Designing a minibinder for a RimI-like acetylase

The target is the ribosomal protein S18 acetylase RimI-like enzyme from Propionibacteriales.

Target sequence: MIIRPVRESDIESLHQNRLCGLTIDETTTLVMSAIDEEHGRDSRFLVAAEKDGGVVGMTTVKRLEHRLCRHRAELGGLVILPVARGTGLARRIVDAAGSHASDWGCSILEVSCRGGTHAEKAYIGLGFQVWGQLPGGYHDHDGLVFDEVRLWTSLPTKTP

Starting binder: GLEEILKEFEKEIEKRGFDYDGEENDPTEYILDVIIWLLRKKANLSEEEIRKLVEYLMKLNKEELKKILKRMVEAVEKNPEKLTFEEVVKVFSQ

This is the structural model for those sequences.
């Protein structure tokens, strides 16, 4: 298994495995946009691919745009298929995302999750610390309301 | 019982991290994750055996997964050593 930037050839696997929960057209748009954005060197869409080319995990990492926040990056969309869960893959994906962020000069990696779920505990287990909670920060499509929990971890800083 | 197993699960993921799909507050996904954790922690299975069992679990609805979870907890509590593949298959096929 290898963790790498997304490729156009990953679209079929991402759709078939329901990693994004999107139609084939929406998945295509997401992937092609991510490939394009990678040329800007401030964003990555990473996949975990098995040797047969099957994608079993994904995440995004983006450097914050605000000129005073360029040392910060945010992890998003971390998804792992059930068949790959409990194997240490989340740690590997987060480490790869953190490595990209360090290469950009970031010293802080951030993530958000829905409060009241086991996601917060999982991120704490990956080395993140809670720094904020916004009551009612998420409304989902079904009308459920969740707090937004925000977490962070430090990254090794690289000099340009 | 179940409550004790769930407390152990929650402590383990907070201490070491556990892979999950980040897309949660789906009770079905929570139940699935607890079963996967039990398969890896409380049974003596190869990665291929776990993959086959999980592929089966992914086809089940919430009520079917609840039944398997209850049977897994009972089997784990009756057996102080890790469950064999055959024991797990019996749990899944009841």
């Amino acid at each position: 298994m290898i963790i790498r930037p997304v490729r156009e050839s990953d679209i079929e696997s991402l759709h078939q495995n329901r990693l994004c929960g999107l139609t084939i057209d929406e998945t295509t748009t997401l992937v092609m946009s991510a490939i394009d954005e990678e040329h800007g060197r401030d964003s990555r869409f990473l996949v975990a691919a098995e040797k047969d080319g099957g994608v079993v995990g994904m995440t995004t990492v983006k450097r914050l745009e605000h000129r005073l926040c360029r040392h910060r990056a945010e992890l998003g969309g971390l998804v792992i298929l059930p068949v790959a869960r409990g194997t240490g893959l989340a740690r590997r994906i987060v480490d790869a995302a953190g490595s990209h962020a360090s290469d950009w000069g970031c010293s802080i990696l951030e993530v958000s999750c829905r409060g009241g779920t086991h996601a917060e505990k999982a991120y704490i287990g990956l080395g993140f610390q809670v720094w904020g909670q916004l009551p009612g920060g998420y409304h989902d499509h079904d009308g459920l309301v969740f707090d937004e929990v925000r977490l962070w971890t430090s990254l090794p800083t690289k000099t340009p | 019982g179940l409550e004790e197993i769930l407390k152990e699960f929650e402590k383990e993921i907070e201490k070491r991290g556990f892979d999950y799909d980040g897309e949660e507050n789906d009770p079905t996904e929570y139940i699935l994750d607890v079963i996967i954790w039990l398969l890896r922690k409380k049974a003596n299975l190869s990665e291929e055996e776990i993959r086959k069992l999980v592929e089966y679990l992914m086809k089940l609805n919430k009520e079917e997964l609840k039944k398997i979870l209850k049977r897994m907890v009972e089997a784990v509590e009756k057996n102080p050593e890790k469950l064999t593949f055959e024991e797990v298959v019996k749990v899944f096929s009841q």

None of these binders was made or tested, and all structures and outcomes are computed predictions.

Q: How does R16G, in a binder loop, compare with the starting design?

A: It ranks better and becomes the working design. R16 only grazes target G125, and glycine makes similarly faint contact with R91 and G125. Elsewhere, binder I13 gains packing on target A122 and binder R40 a hydrogen bond to the target's V83 backbone, while binder E10 and E14 lose some contacts. Glycine's flexibility may let the binder settle differently.

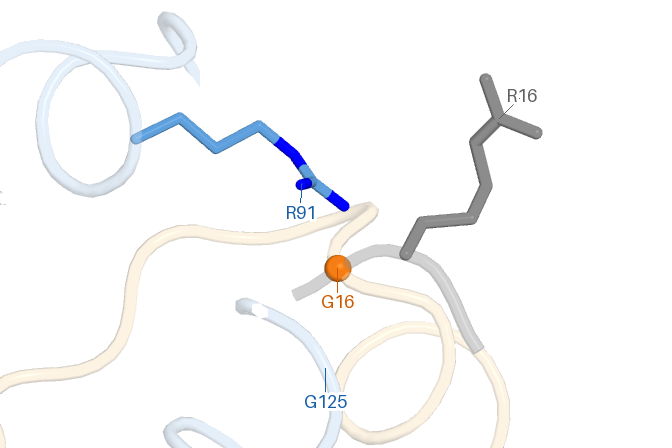
R16G near target R91 and G125, with the old side chain gray, the new one orange and target residues blue. Throughout, dashed lines are the polar contacts of just the one model drawn; the description keeps to bonds found in a majority of the models.

Q: What happens with D21F+V54I, in the same loop and helix 3?

A: The pair is predicted to strengthen binding and is kept. D21 touches target V79 and forms a salt bridge with R85. F21 instead nestles among target L78, I80, A90, A122, Y123 and L126, with a backbone hydrogen bond to I80. I54 covers target P82 and V83, as valine does. Burying a ring in a hydrophobic pocket is the likelier benefit, but neither mutation is tested alone.

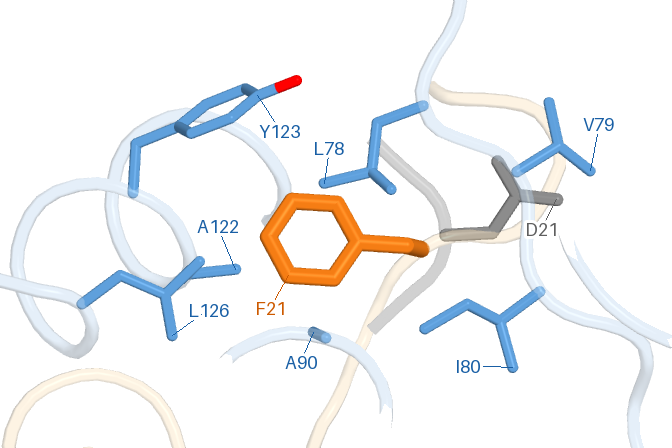
D21F with target L78, V79, I80, A90, A122, Y123 and L126.

Q: How does I13M+R51D, in helices 1 and 3, fare?

A: It ranks worse, so the working design stands. M13 keeps isoleucine's contacts with target H118, K121 and A122. D51 loses arginine's salt bridge to target E50 and most of its contact with V83. An acid is probably a poor partner for E50, though methionine may share the blame.

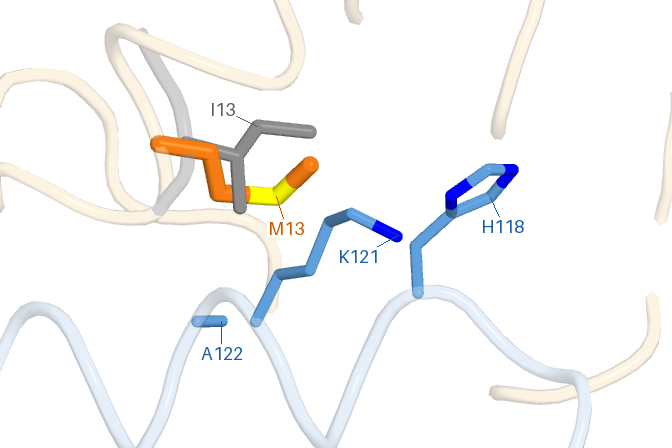
I13M with target H118, K121 and A122.

Q: What does Y20F do in the binder loop?

A: The ranking hardly moves, and Y20 stays. Either ring rests on target H118, suggesting that the tyrosine hydroxyl adds little.

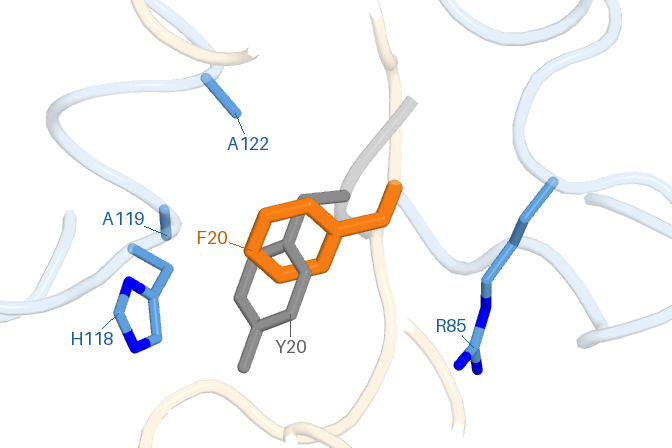
Y20F with target R85, H118, A119 and A122.

Q: What is the effect of D19Q+D33Q, in the loop and helix 2?

A: Predicted binding weakens, and both mutations are dropped. D19 hydrogen-bonds to the backbone of target T87, G88 and L89, whereas Q19 loses those bonds and lies against A90, A122 and L126. Binder F21 also loses its hold on target I80. Q33 still touches target R85, without aspartate's salt bridge. A short carboxylate suits a loop presenting backbone NH groups, so losing D19 is a plausible cause, although the two effects cannot be separated.

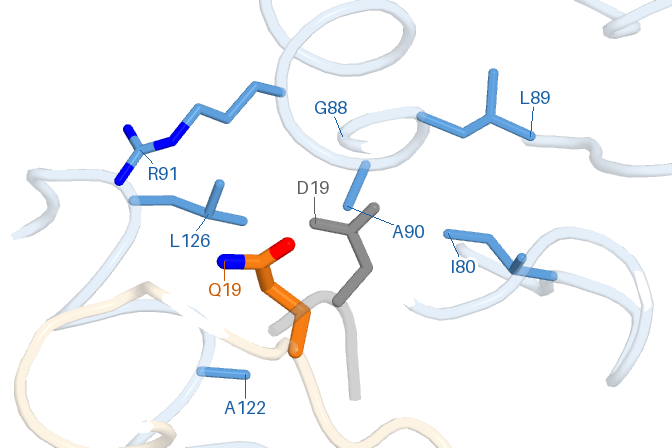
D19Q with target I80, G88, L89, A90, R91, A122 and L126.

Q: What about D33N alone, in helix 2?

A: This variant ranks better and becomes the working design. A hydrogen bond to target R85 replaces the salt bridge. Binder E24 also trades its salt bridge with target R114 for hydrogen bonds to the backbone of H118 and A119. Position 33 apparently needs no charge, perhaps because binder E29 already pairs with R85, but the contacts do not clearly explain the gain.

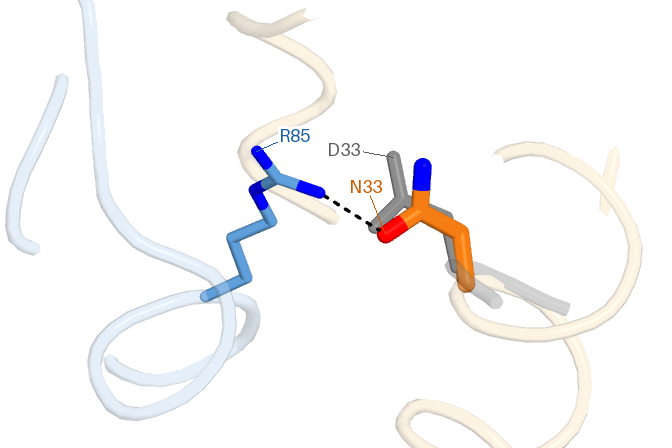
D33N with target R85.

Q: How does R51K, in helix 3, compare?

A: It ranks about the same and is not adopted. Lysine preserves both the salt bridge to target E50 and the packing on V83, so either long, positive side chain seems to serve.

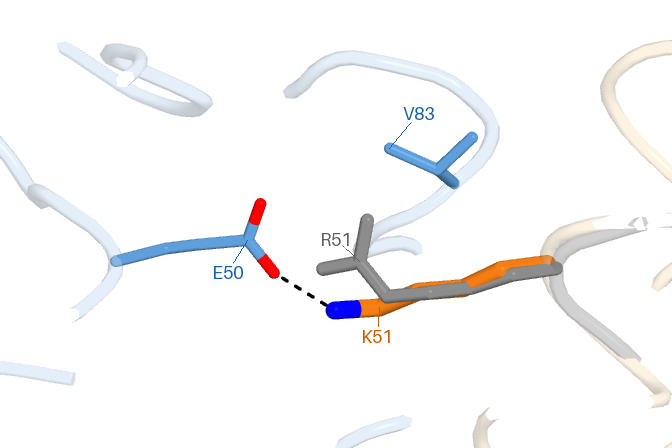
R51K with target E50 and V83.

Q: What follows from I13F+N25G, in helix 1 and the loop?

A: The variant ranks far worse and is discarded. F13 meets the same target residues as isoleucine: H118, K121 and A122. G25 loses asparagine's contact with target F146, and binder E14 loses its backbone hydrogen bond to target G125. The ring may crowd the helix, or glycine may loosen the loop, but neither cause is isolated.

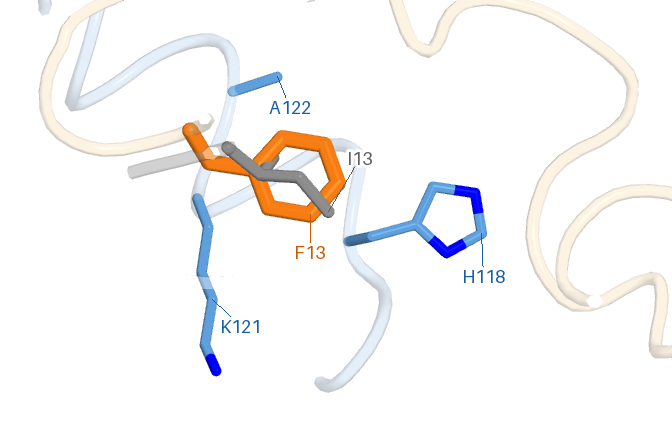
I13F with target H118, K121 and A122.

Q: How does R40T, in helix 2, affect the design?

A: It is predicted to weaken binding, so arginine remains. R40 hydrogen-bonds to the backbone of target V83 and R85 and lies against G86. Threonine only brushes R85 and G86, and is probably too short to reach the backbone carbonyls.

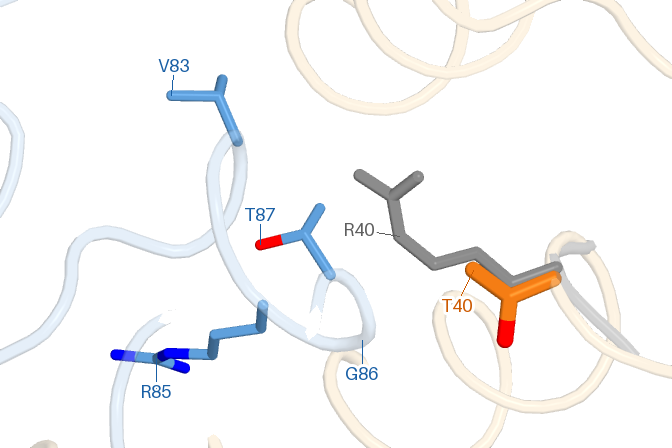
R40T with target V83, R85, G86 and T87.

Q: What does Y30H, also in helix 2, do?

A: The ranking is essentially unchanged, and Y30 is retained. Histidine sits against target H118 as tyrosine does, so a smaller ring appears adequate. Binder E14 and E24 lose hydrogen bonds to the target backbone and binder D19 gains one, with little net effect.

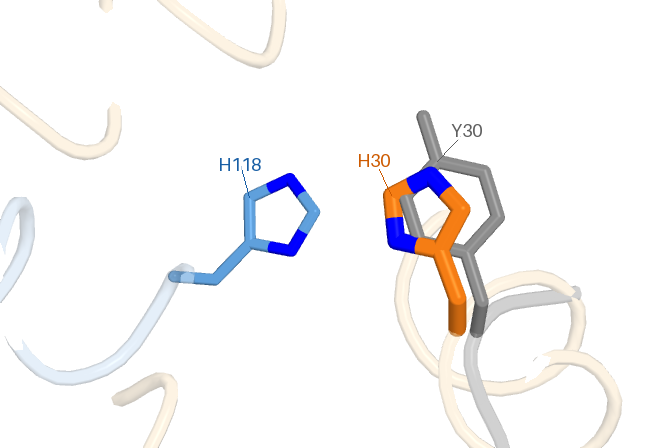
Y30H with target H118.

Q: How does F21I+I54H, in the loop and helix 3, fare?

A: Predicted binding is much weaker, and the working design stands. I21 keeps the backbone bond to target I80 and adds one to R85, but no longer packs against I80, A90 or L126. H54 holds target V83 but loses P82. Both mutations reduce hydrophobic contact, so either or both could account for the drop.

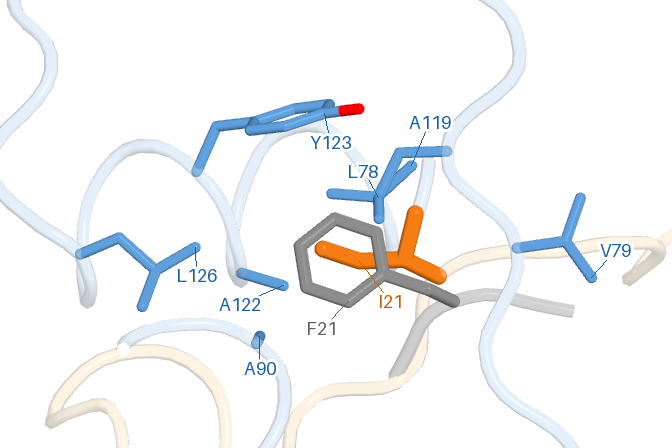
F21I with target L78, V79, A90, A119, A122, Y123 and L126.

Q: What happens with E24S+M58V, in the loop and helix 3?

A: The pair ranks level with the working design and is not kept. E24 touches target R114 and T117 and bonds to the backbone of H118 and A119, while serine makes no lasting contact. V58 rests on target P82 as methionine does. E24's contacts seem dispensable, unless valine offsets their loss.

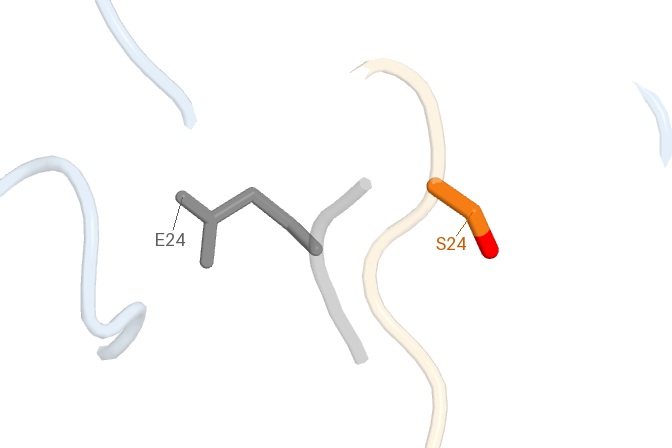
E24S, with the old binder overlaid on the new pose and no target residue near enough to draw.

Q: What is the result of F21L+I36V, in the loop and helix 2?

A: It ranks worse and is set aside. L21 keeps much of the pocket and adds target A119, but misses A90 and L126. The shorter V36 largely loses isoleucine's contact with target P82. Binder D19 also loses its bonds to target G88 and L89, while gaining one to A90. Leucine may fill the pocket less well than phenylalanine, though valine could also contribute.

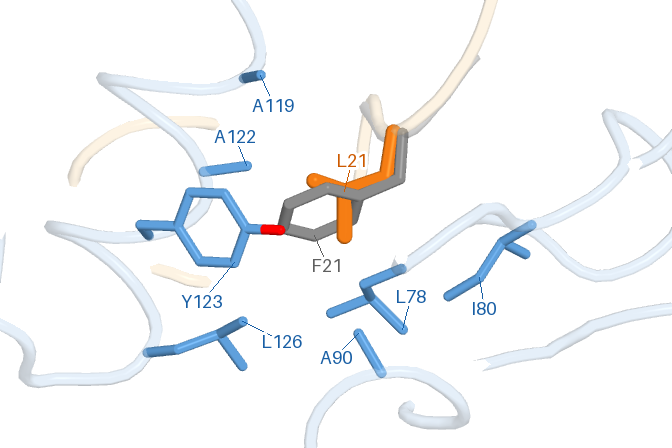
F21L with target L78, I80, A90, A119, A122, Y123 and L126.

Q: How does R40M, in helix 2, compare?

A: It ranks far worse, so R40 stays. Methionine reaches target G86 but cannot donate arginine's hydrogen bonds to the V83 and R85 backbone, and binder F18 slips off G86. Together with R40T, this suggests that the site needs both reach and hydrogen-bond donors.

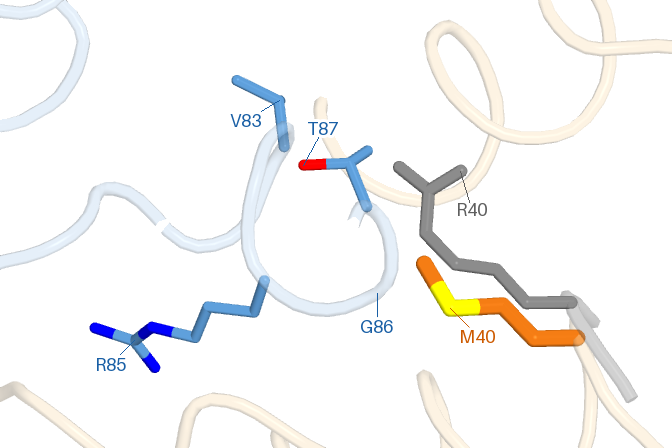
R40M with target V83, R85, G86 and T87.

Q: What does M58T do in helix 3?

A: Predicted binding is about the same, and the mutation is not adopted. Threonine touches target P82 just as methionine and valine do, suggesting a tolerant position.

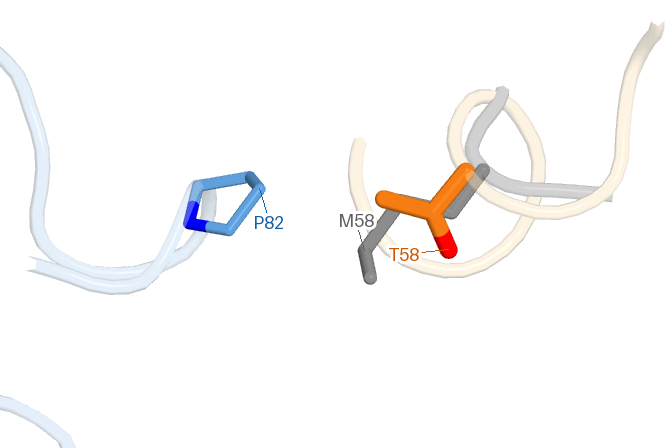
M58T with target P82.

The best design carries R16G+D21F+D33N+V54I. It ranks far better than the start, and its interface is predicted with confidence.

Final binder: GLEEILKEFEKEIEKGGFDYFGEENDPTEYILNVIIWLLRKKANLSEEEIRKLIEYLMKLNKEELKKILKRMVEAVEKNPEKLTFEEVVKVFSQ

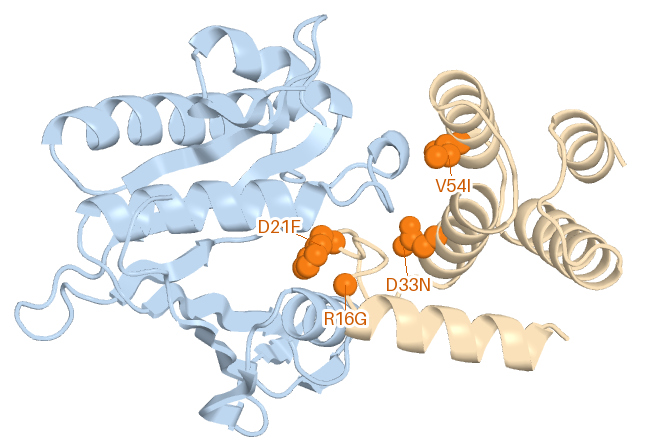
The whole final complex, with the target pale blue, the binder pale orange and side chains that differ from the start as orange spheres.

The predictions favor a binder loop that places F21 in the target's hydrophobic pocket around L78, I80, A90, A122, Y123 and L126, with D19 bonded to the backbone near G88 and L89 and a glycine at position 16. In binder helix 2, they favor R40 reaching the backbone of target V83 and R85, and neutral N33 facing R85. Binder I36 and I54 supply hydrophobic cover for the target's P82 and V83 patch, and arginine or lysine at 51 pairs with target E50. Binder positions 20, 24, 30 and 58 appear tolerant of the replacements tried.

The clearest thing to avoid is replacing R40 with a short or nonpolar side chain. On the less certain evidence of paired mutations, the predictions also disfavor aliphatic replacements for F21, glutamine at 19, an acid at 51, methionine or phenylalanine at 13, glycine at 25, valine at 36 and histidine at 54.